# Binder design against a DUF4440 domain-containing protein

Target, a DUF4440 domain-containing protein: MNNKLDNHQGINLAKSETAVIESLYQDWITAVETGNTDLYLSVLSENIELIPTDAPALRTNKDYGDFLKTVFVDDSFKINQIGDREIIISGNLAYARYDYEIIRTSKNDQISYPTIRNFLDILMKNESGNWKVTKHIWNYTEPDVIP

Starting binder: NRPMTDKEFEELLKKLEEAAKKDPQEVKRLVEENVKRLSEKQAGALYKALDEYFKKTDDPELKEILAEMKAEAYRRLVV

In silico complex, binder last:
Amino acid sequence: MNNKLDNHQGINLAKSETAVIESLYQDWITAVETGNTDLYLSVLSENIELIPTDAPALRTNKDYGDFLKTVFVDDSFKINQIGDREIIISGNLAYARYDYEIIRTSKNDQISYPTIRNFLDILMKNESGNWKVTKHIWNYTEPDVIP
Amino acid sequence: NRPMTDKEFEELLKKLEEAAKKDPQEVKRLVEENVKRLSEKQAGALYKALDEYFKKTDDPELKEILAEMKAEAYRRLVV
Repeated sequence: MNNKLDNHQGINLAKSETAVIESLYQDWITAVETGNTDLYLSVLSENIELIPTDAPALRTNKDYGDFLKTVFVDDSFKINQIGDREIIISGNLAYARYDYEIIRTSKNDQISYPTIRNFLDILMKNESGNWKVTKHIWNYTEPDVIP
Repeated sequence: NRPMTDKEFEELLKKLEEAAKKDPQEVKRLVEENVKRLSEKQAGALYKALDEYFKKTDDPELKEILAEMKAEAYRRLVV
């Protein structure tokens, strides 16, 4: 007896929270690859902390936005994802662990500078129900020659 | 233009150390002419050197130039 409630046709198209976060990362990749500063900032919380390997964190969305505008004037970027993005969610908190090859190309002379970056992000769902990145830290890998 | 070799980068840092004593225009020239040729690793090392000199100087003109050149290096570190 396959008693499904046969006339209830409600189609509830709900994205999983993982799928929502993956969509945020696709927007972020698009922002970088098209030089779209507004889209880039839209994935970040107002209290973003960006932590590069060799320099102090940027602690406000506006400060990073100001630097980004000048970066996109001079350079274009291509992102090649390496492997899968691990997304783990607990309530309104999540982390994402992922690796990119990022190829920076100077618009002036078309010389390319590839870097492999290893990322760990913290995300939080805000009061409006939107996920935002609140911590963004990376190192870069450069192969060591070990005799 | 081509990417900067590690030997060229070491020479850049030696010249920068001398310029950072009291020659703001030479600091500006050295950074602006070379920063776009740096790898992420080299740009990080440049940022650290500029930050050290920024913290050590009382010269307002040099301090302002160092802050601007730190920002140039920082732009190579982030996207």

All structures and binding outcomes here are computed, not measured.

## Variant 1

Binder arginines 37 and 76 both change to glutamate. In the starting parent sequence, Arg37 grazes target Tyr113, while Arg76 salt-bridges target Asp75 and makes a backbone hydrogen bond to target Arg104, despite their like charges.

Predicted binding is far weaker, and the swaps are dropped. No reliable placement emerges; repulsion between Glu76 and target Asp75 is one possible cause.

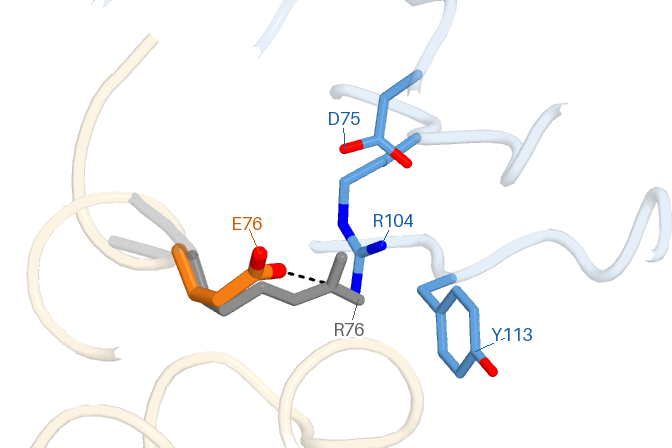
Arginine 76 to glutamate near target Asp75, Arg104 and Tyr113, with the old side chain gray, the new one orange and target residues blue. Each close-up shows one of several predicted models, with close polar atoms joined by dashes; some don't hold up in repeat predictions, and the text doesn't count them.

## Variant 2

The swaps are phenylalanine 9 to alanine and lysines 36 and 41 to arginine. Phe9 has no stable target contact, Lys36 pairs with target Asp74, and Lys41 rests on target Tyr140.

The variant ranks about level, so the parent sequence stays. Arg36 adds packing against target Asp74, but Arg41 only skims target Tyr140; these small changes may cancel.

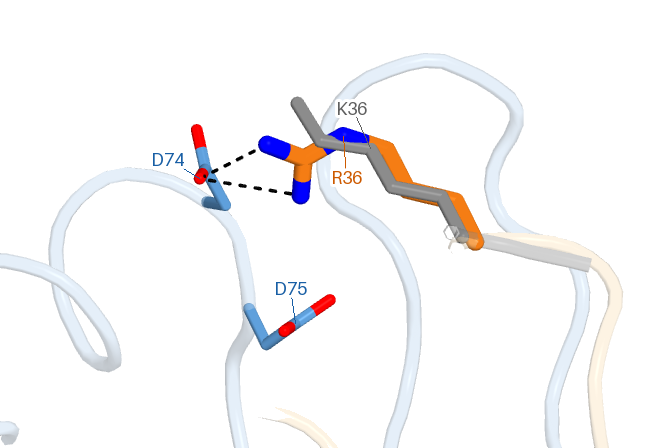
Lysine 36 to arginine beside target Asp74 and Asp75.

## Variant 3

This variant takes glutamate 40 to phenylalanine, lysine 41 to valine and arginine 76 to tyrosine. Glu40 bonds with target Arg117 and Trp138, Lys41 leans on target Tyr140, and Arg76 pairs with target Asp75.

It ranks far lower and is discarded. The binder finds no dependable position, plausibly because uncharged rings cannot replace the salt bridges.

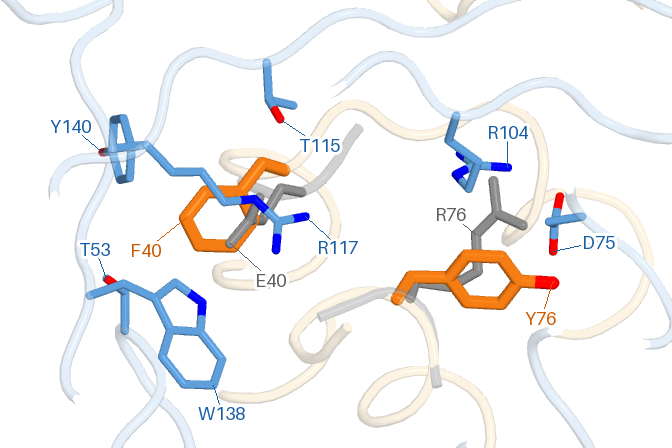
Glutamate 40 to phenylalanine and arginine 76 to tyrosine, with target Asp75, Arg117 and Trp138.

## Variant 4

Tyrosine 74 goes to leucine and valine 79 to methionine. Tyr74 lies against target Pro52, Ala55, Leu58 and Phe67 and hydrogen-bonds to the target's Pro56 backbone. Val79 touches target Phe72 and Phe77.

The modelled interaction gets much weaker, and neither swap is kept. The complex is uncertain, but both new residues are hydrophobic, suggesting that these patches also demand a particular shape.

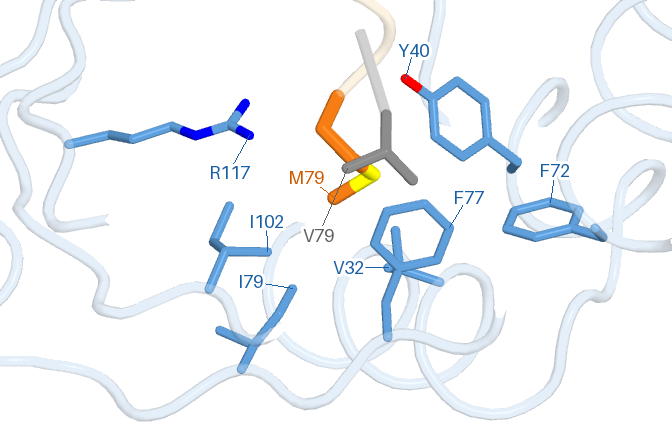
Valine 79 to methionine among target Val32, Tyr40, Phe72 and Phe77.

## Variant 5

Glutamate 10 changes to isoleucine, and lysines 36 and 41 to arginine. Glu10 has no lasting target contact; the lysines meet target Asp74 and Tyr140, respectively.

This variant is predicted to bind more tightly and becomes the parent sequence. Arg36 now also reaches target Asp75 and Ser106. Arg41 salt-bridges target Asp144 and bonds to the target backbone at Glu142 and Pro143, which suits its many hydrogen-bond donors. Binder Phe9 and Leu13 settle against target Ile146, which Ile10 brushes. The same arginines brought no gain in variant 2, so a more hydrophobic first helix may help them by holding the target's tail.

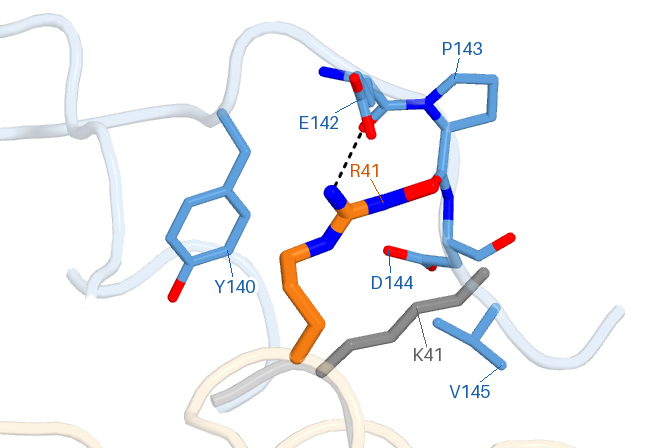
Lysine 41 to arginine alongside target Tyr140, Glu142, Pro143 and Asp144.

## Variant 6

The swaps are aspartate 6 to asparagine and arginine 36 to lysine. Asp6, in the first helix, touches target Val145; Arg36 engages target Asp74, Asp75, Ser106 and Tyr113.

Predicted binding is stronger, and both swaps carry forward. Lys36 keeps only its bonds to target Asp74 and Tyr113, and Asn6 hardly reaches target Val145, so contacts do not explain the gain. Removing negative charge near the target's acidic tail might.

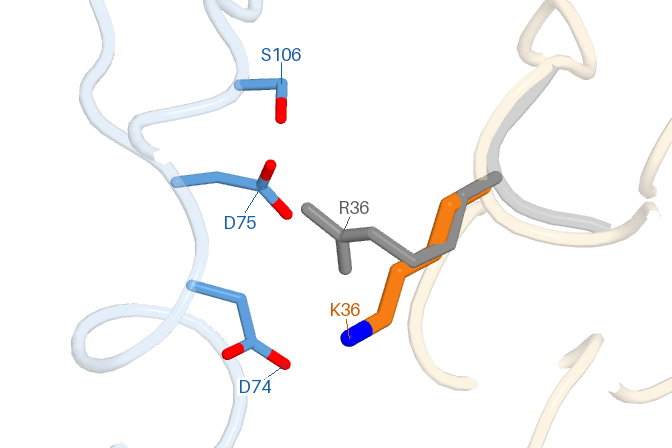
Arginine 36 to lysine near target Asp74, Asp75 and Ser106.

## Variant 7

Alanine 45 goes to valine and valine 78 to alanine. Ala45 touches target Ile146, and Val78 sits among target Pro52, Tyr64 and Trp138.

The variant ranks lower and is dropped. Val45 still meets target Ile146, though binder Leu13 no longer does, and Ala78 reaches only target Phe67. Alanine may underfill this hydrophobic site, or Val45 may crowd the target's tail.

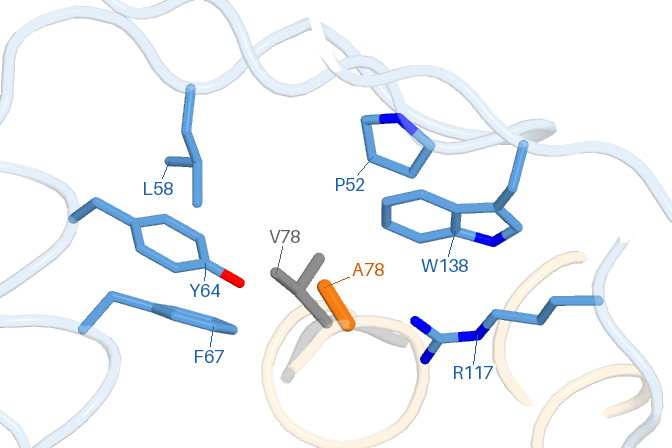
Valine 78 to alanine with target Pro52, Tyr64, Phe67 and Trp138.

## Variant 8

This variant takes asparagine 1 to alanine, glycine 44 to lysine and tyrosine 74 to tryptophan. Asn1 brushes target Asp109 and Ile111, Gly44 grazes target Asp54, and Tyr74 covers the patch around target Leu58.

The modelled interaction becomes far weaker, leaving the parent sequence unchanged. No convincing complex forms, possibly because position 44 or 74 cannot take the added bulk.

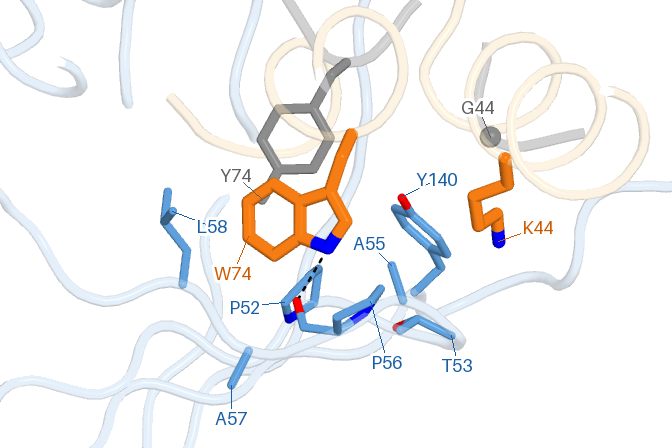
Tyrosine 74 to tryptophan and glycine 44 to lysine, near target Pro52, Pro56, Leu58 and Tyr140.

## Variant 9

Proline 3 changes to isoleucine and arginine 41 to glutamine. Pro3 rests on target Ile111 and Tyr113, while Arg41 holds the target's tail between Tyr140 and Asp144.

Predicted binding is much weaker, so both swaps are discarded. Ile3 retains only target Tyr113, and Gln41 merely skims the tail. Neutral glutamine cannot salt-bridge target Asp144, which probably contributes.

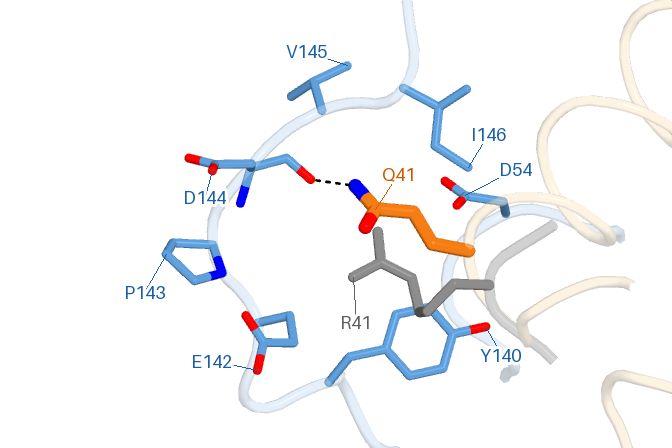
Arginine 41 to glutamine facing target Tyr140, Glu142 and Asp144.

## Variant 10

The swaps are phenylalanine 9 to alanine, lysine 36 to arginine and valine 79 to proline. Phe9 touches target Val145, and Lys36 pairs with target Asp74. Val79 meets target Phe72 and Phe77, its backbone bonding to target Tyr40.

The variant ranks higher and becomes the parent sequence. Ala9 loses contact, and Arg36 keeps the salt bridge. Pro79 nestles among target Val32, Tyr40, Phe72 and Phe77, and the backbones of binder Val78 and Pro79 gain bonds to target Arg104 and Arg117, respectively. A rigid ring plausibly suits this aromatic pocket, although no variant tests proline alone.

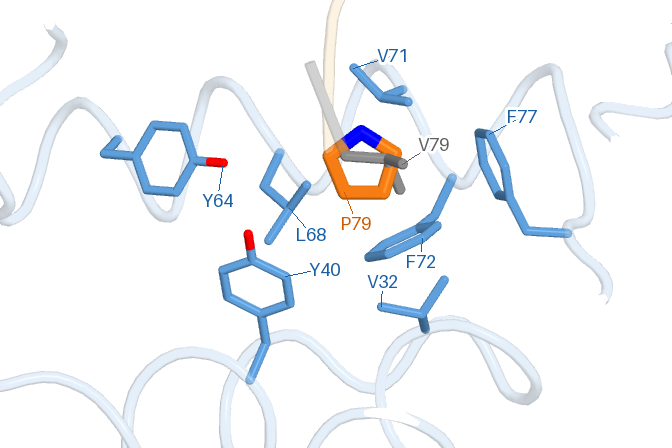
Valine 79 to proline among target Val32, Tyr40, Phe72 and Phe77.

## Variant 11

Proline 3 and arginine 41 go to lysine, and arginine 75 to glutamate. Pro3 touches target Ile111 and Tyr113, Arg41 bridges target Asp54 and Asp144, and Arg75 bonds to target Thr70 while lying across target Phe67 and Val71.

This variant is predicted to bind far more weakly and is dropped. Lys3 preserves its packing, but Lys41 misses target Asp54 and Glu75 loses the bond to target Thr70. Arginine's reach may matter at both positions.

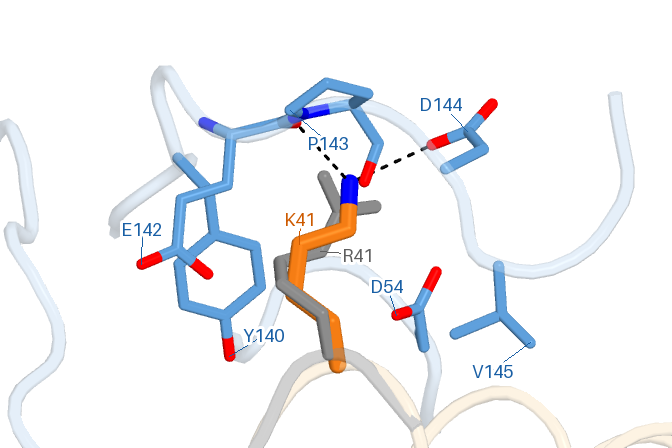
Arginine 41 to lysine with target Asp54, Tyr140 and Asp144.

## Variant 12

Asparagine 6 changes to glutamine, serine 39 to leucine and glycine 44 to alanine. Asn6 rests on target Val145; Ser39 and Gly44 lightly touch target Tyr113 and Asp54, respectively.

The variant ranks far lower, and the parent sequence stands. Its placement is too uncertain to read contacts, but every swap adds bulk, so crowding is possible.

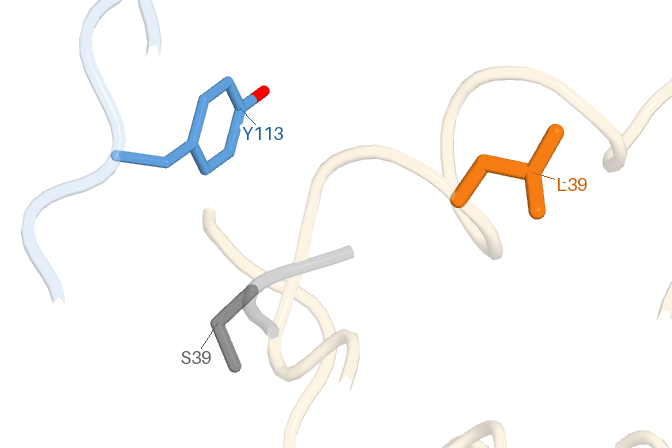
Serine 39 to leucine beside target Tyr113, overlaid on the parent's pose.

## Variant 13

This variant takes arginine 41 to lysine, lysine 48 to glutamine and arginine 75 to alanine. Arg41 and Lys48 both salt-bridge target Asp54 and Asp144; Arg75 contacts target Phe67, Thr70 and Val71.

The modelled interaction gets much weaker, and nothing carries forward. Those salt bridges vanish, Gln48 bonds only to the target's Asp54 backbone, and Ala75 retains just target Phe67. Lost charge pairing is a likely contributor.

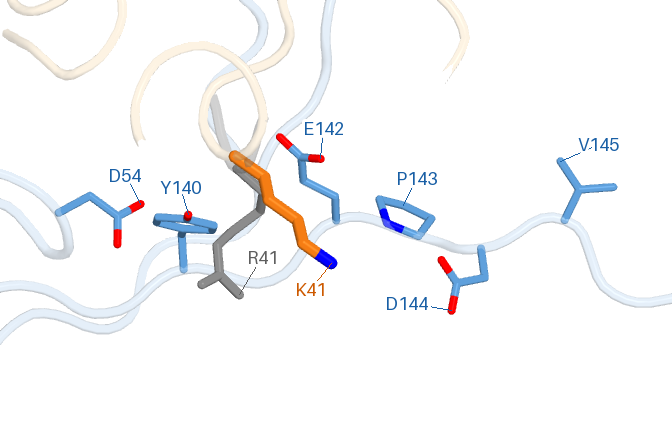
Arginine 41 to lysine near target Asp54, Glu142 and Asp144.

## Variant 14

The swaps are glutamate 40 to serine and arginine 76 to lysine. Glu40 salt-bridges target Arg117 and hydrogen-bonds to target Tyr140; Arg76 engages target Asp75 and Arg104.

Predicted binding is weaker, so neither is kept. Ser40 only rests on target Tyr140. Lys76 still pairs with target Asp75, but binder positions 75, 76 and 78 lose their backbone bonds to target Arg104. Either swap could account for the decline.

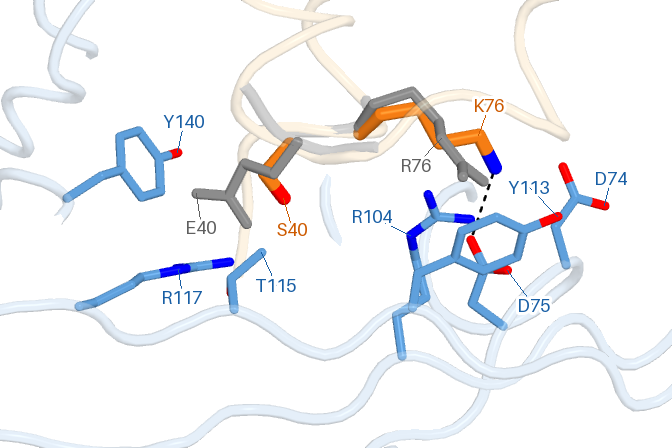
Glutamate 40 to serine and arginine 76 to lysine, with target Asp75, Arg104, Arg117 and Tyr140.

## Variant 15

Arginine 2 goes to tryptophan, isoleucine 10 to valine and serine 39 to isoleucine. The old contacts are all glancing: Arg2 with target Ile111 and Tyr113, Ile10 with target Ile146, and Ser39 with target Tyr113.

The variant ranks far lower and is discarded. It has no trustworthy placement to explain why. Variant 12 also puts a bulky hydrophobic residue at position 39, hinting that this binder loop prefers serine.

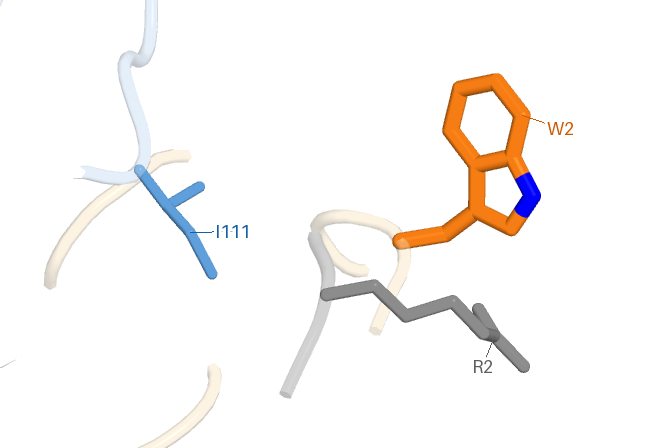
Arginine 2 to tryptophan beside target Ile111, superimposed on the parent's pose.

## Variant 16

Glutamine 42 changes to tyrosine, tyrosine 47 to methionine and tyrosine 74 to tryptophan. Gln42 touches target Val145, Tyr47 covers target Ala55 and Pro56, and Tyr74 bonds to the target's Pro56 backbone.

Predicted binding is far weaker, and the parent sequence remains. Tyr42 makes no stable contact, Met47 keeps only target Ala55, and Trp74 preserves the packing without the hydrogen bond. Releasing target Pro56 may be part of the cost.

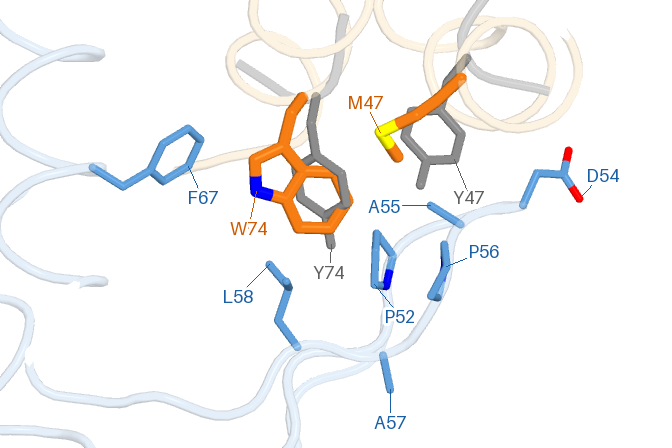
Tyrosine 74 to tryptophan and tyrosine 47 to methionine, around target Ala55, Pro56 and Leu58.

## Variant 17

The swaps are arginine 41 to tyrosine, glycine 44 to tyrosine and proline 79 to aspartate. Arg41 pairs with target Asp54 and Asp144, Gly44 grazes target Asp54, and Pro79 occupies the target's aromatic pocket.

The modelled interaction gets far weaker, and the swaps are dropped. No clear binding arrangement appears; lost salt bridges, crowding and a charge in a hydrophobic pocket are all plausible causes.

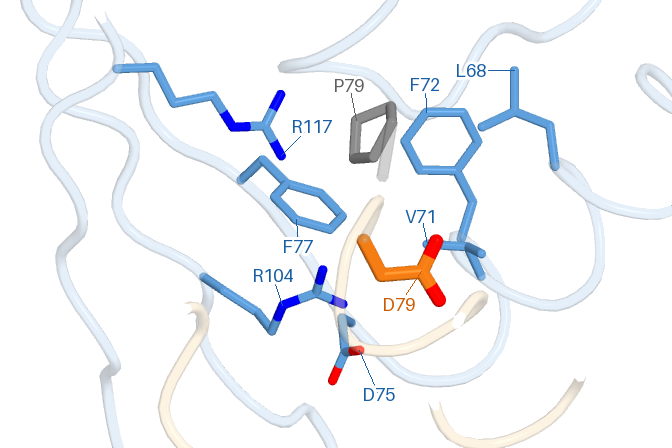
Proline 79 to aspartate near target Phe72, Asp75 and Phe77, overlaid on the parent's pose.

## Final design

Variant 10 is the best overall and ranks far higher than the start. It carries aspartate 6 to asparagine, phenylalanine 9 to alanine, glutamate 10 to isoleucine, lysines 36 and 41 to arginine, and valine 79 to proline.

Final binder: NRPMTNKEAIELLKKLEEAAKKDPQEVKRLVEENVRRLSERQAGALYKALDEYFKKTDDPELKEILAEMKAEAYRRLVP

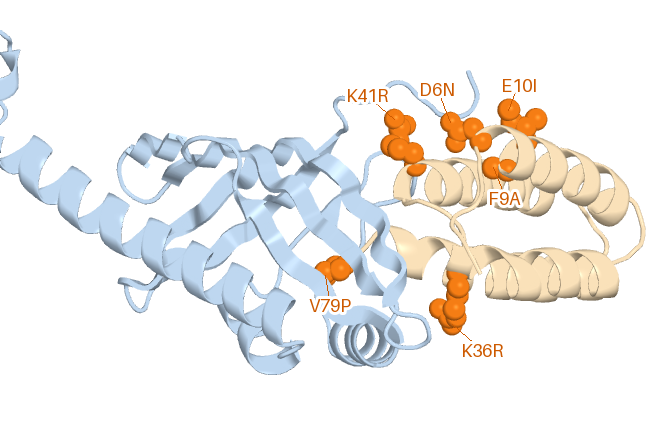
The final complex, with the target pale blue, the binder pale orange and side chains that differ from the start as orange spheres.

## What this target wants

Because the swaps come in groups, preferences at single positions are inferences.

The predictions favor matched charges. Binder Arg41 and Lys48 face target Asp54 and Asp144, binder Glu40 meets target Arg117, and binder Arg76 meets target Asp75. Either lysine or arginine at binder position 36 serves target Asp74.

They also favor closely fitted packing: binder Tyr47 and Tyr74 on the target loop around Pro56, Arg75 along the target helix at Thr70, and compact, hydrophobic Val78 and Pro79 against the target's aromatic residues, with their backbones free to bond to target Arg104 and Arg117. Uncharged residues at binder positions 6 and 10 appear to suit the target's tail.

The predictions disfavor acidic residues at binder positions 75, 76 and 79, larger side chains at 39 and 44, and replacements for Glu40, Arg41 or Tyr74, even chemically similar ones at the latter two.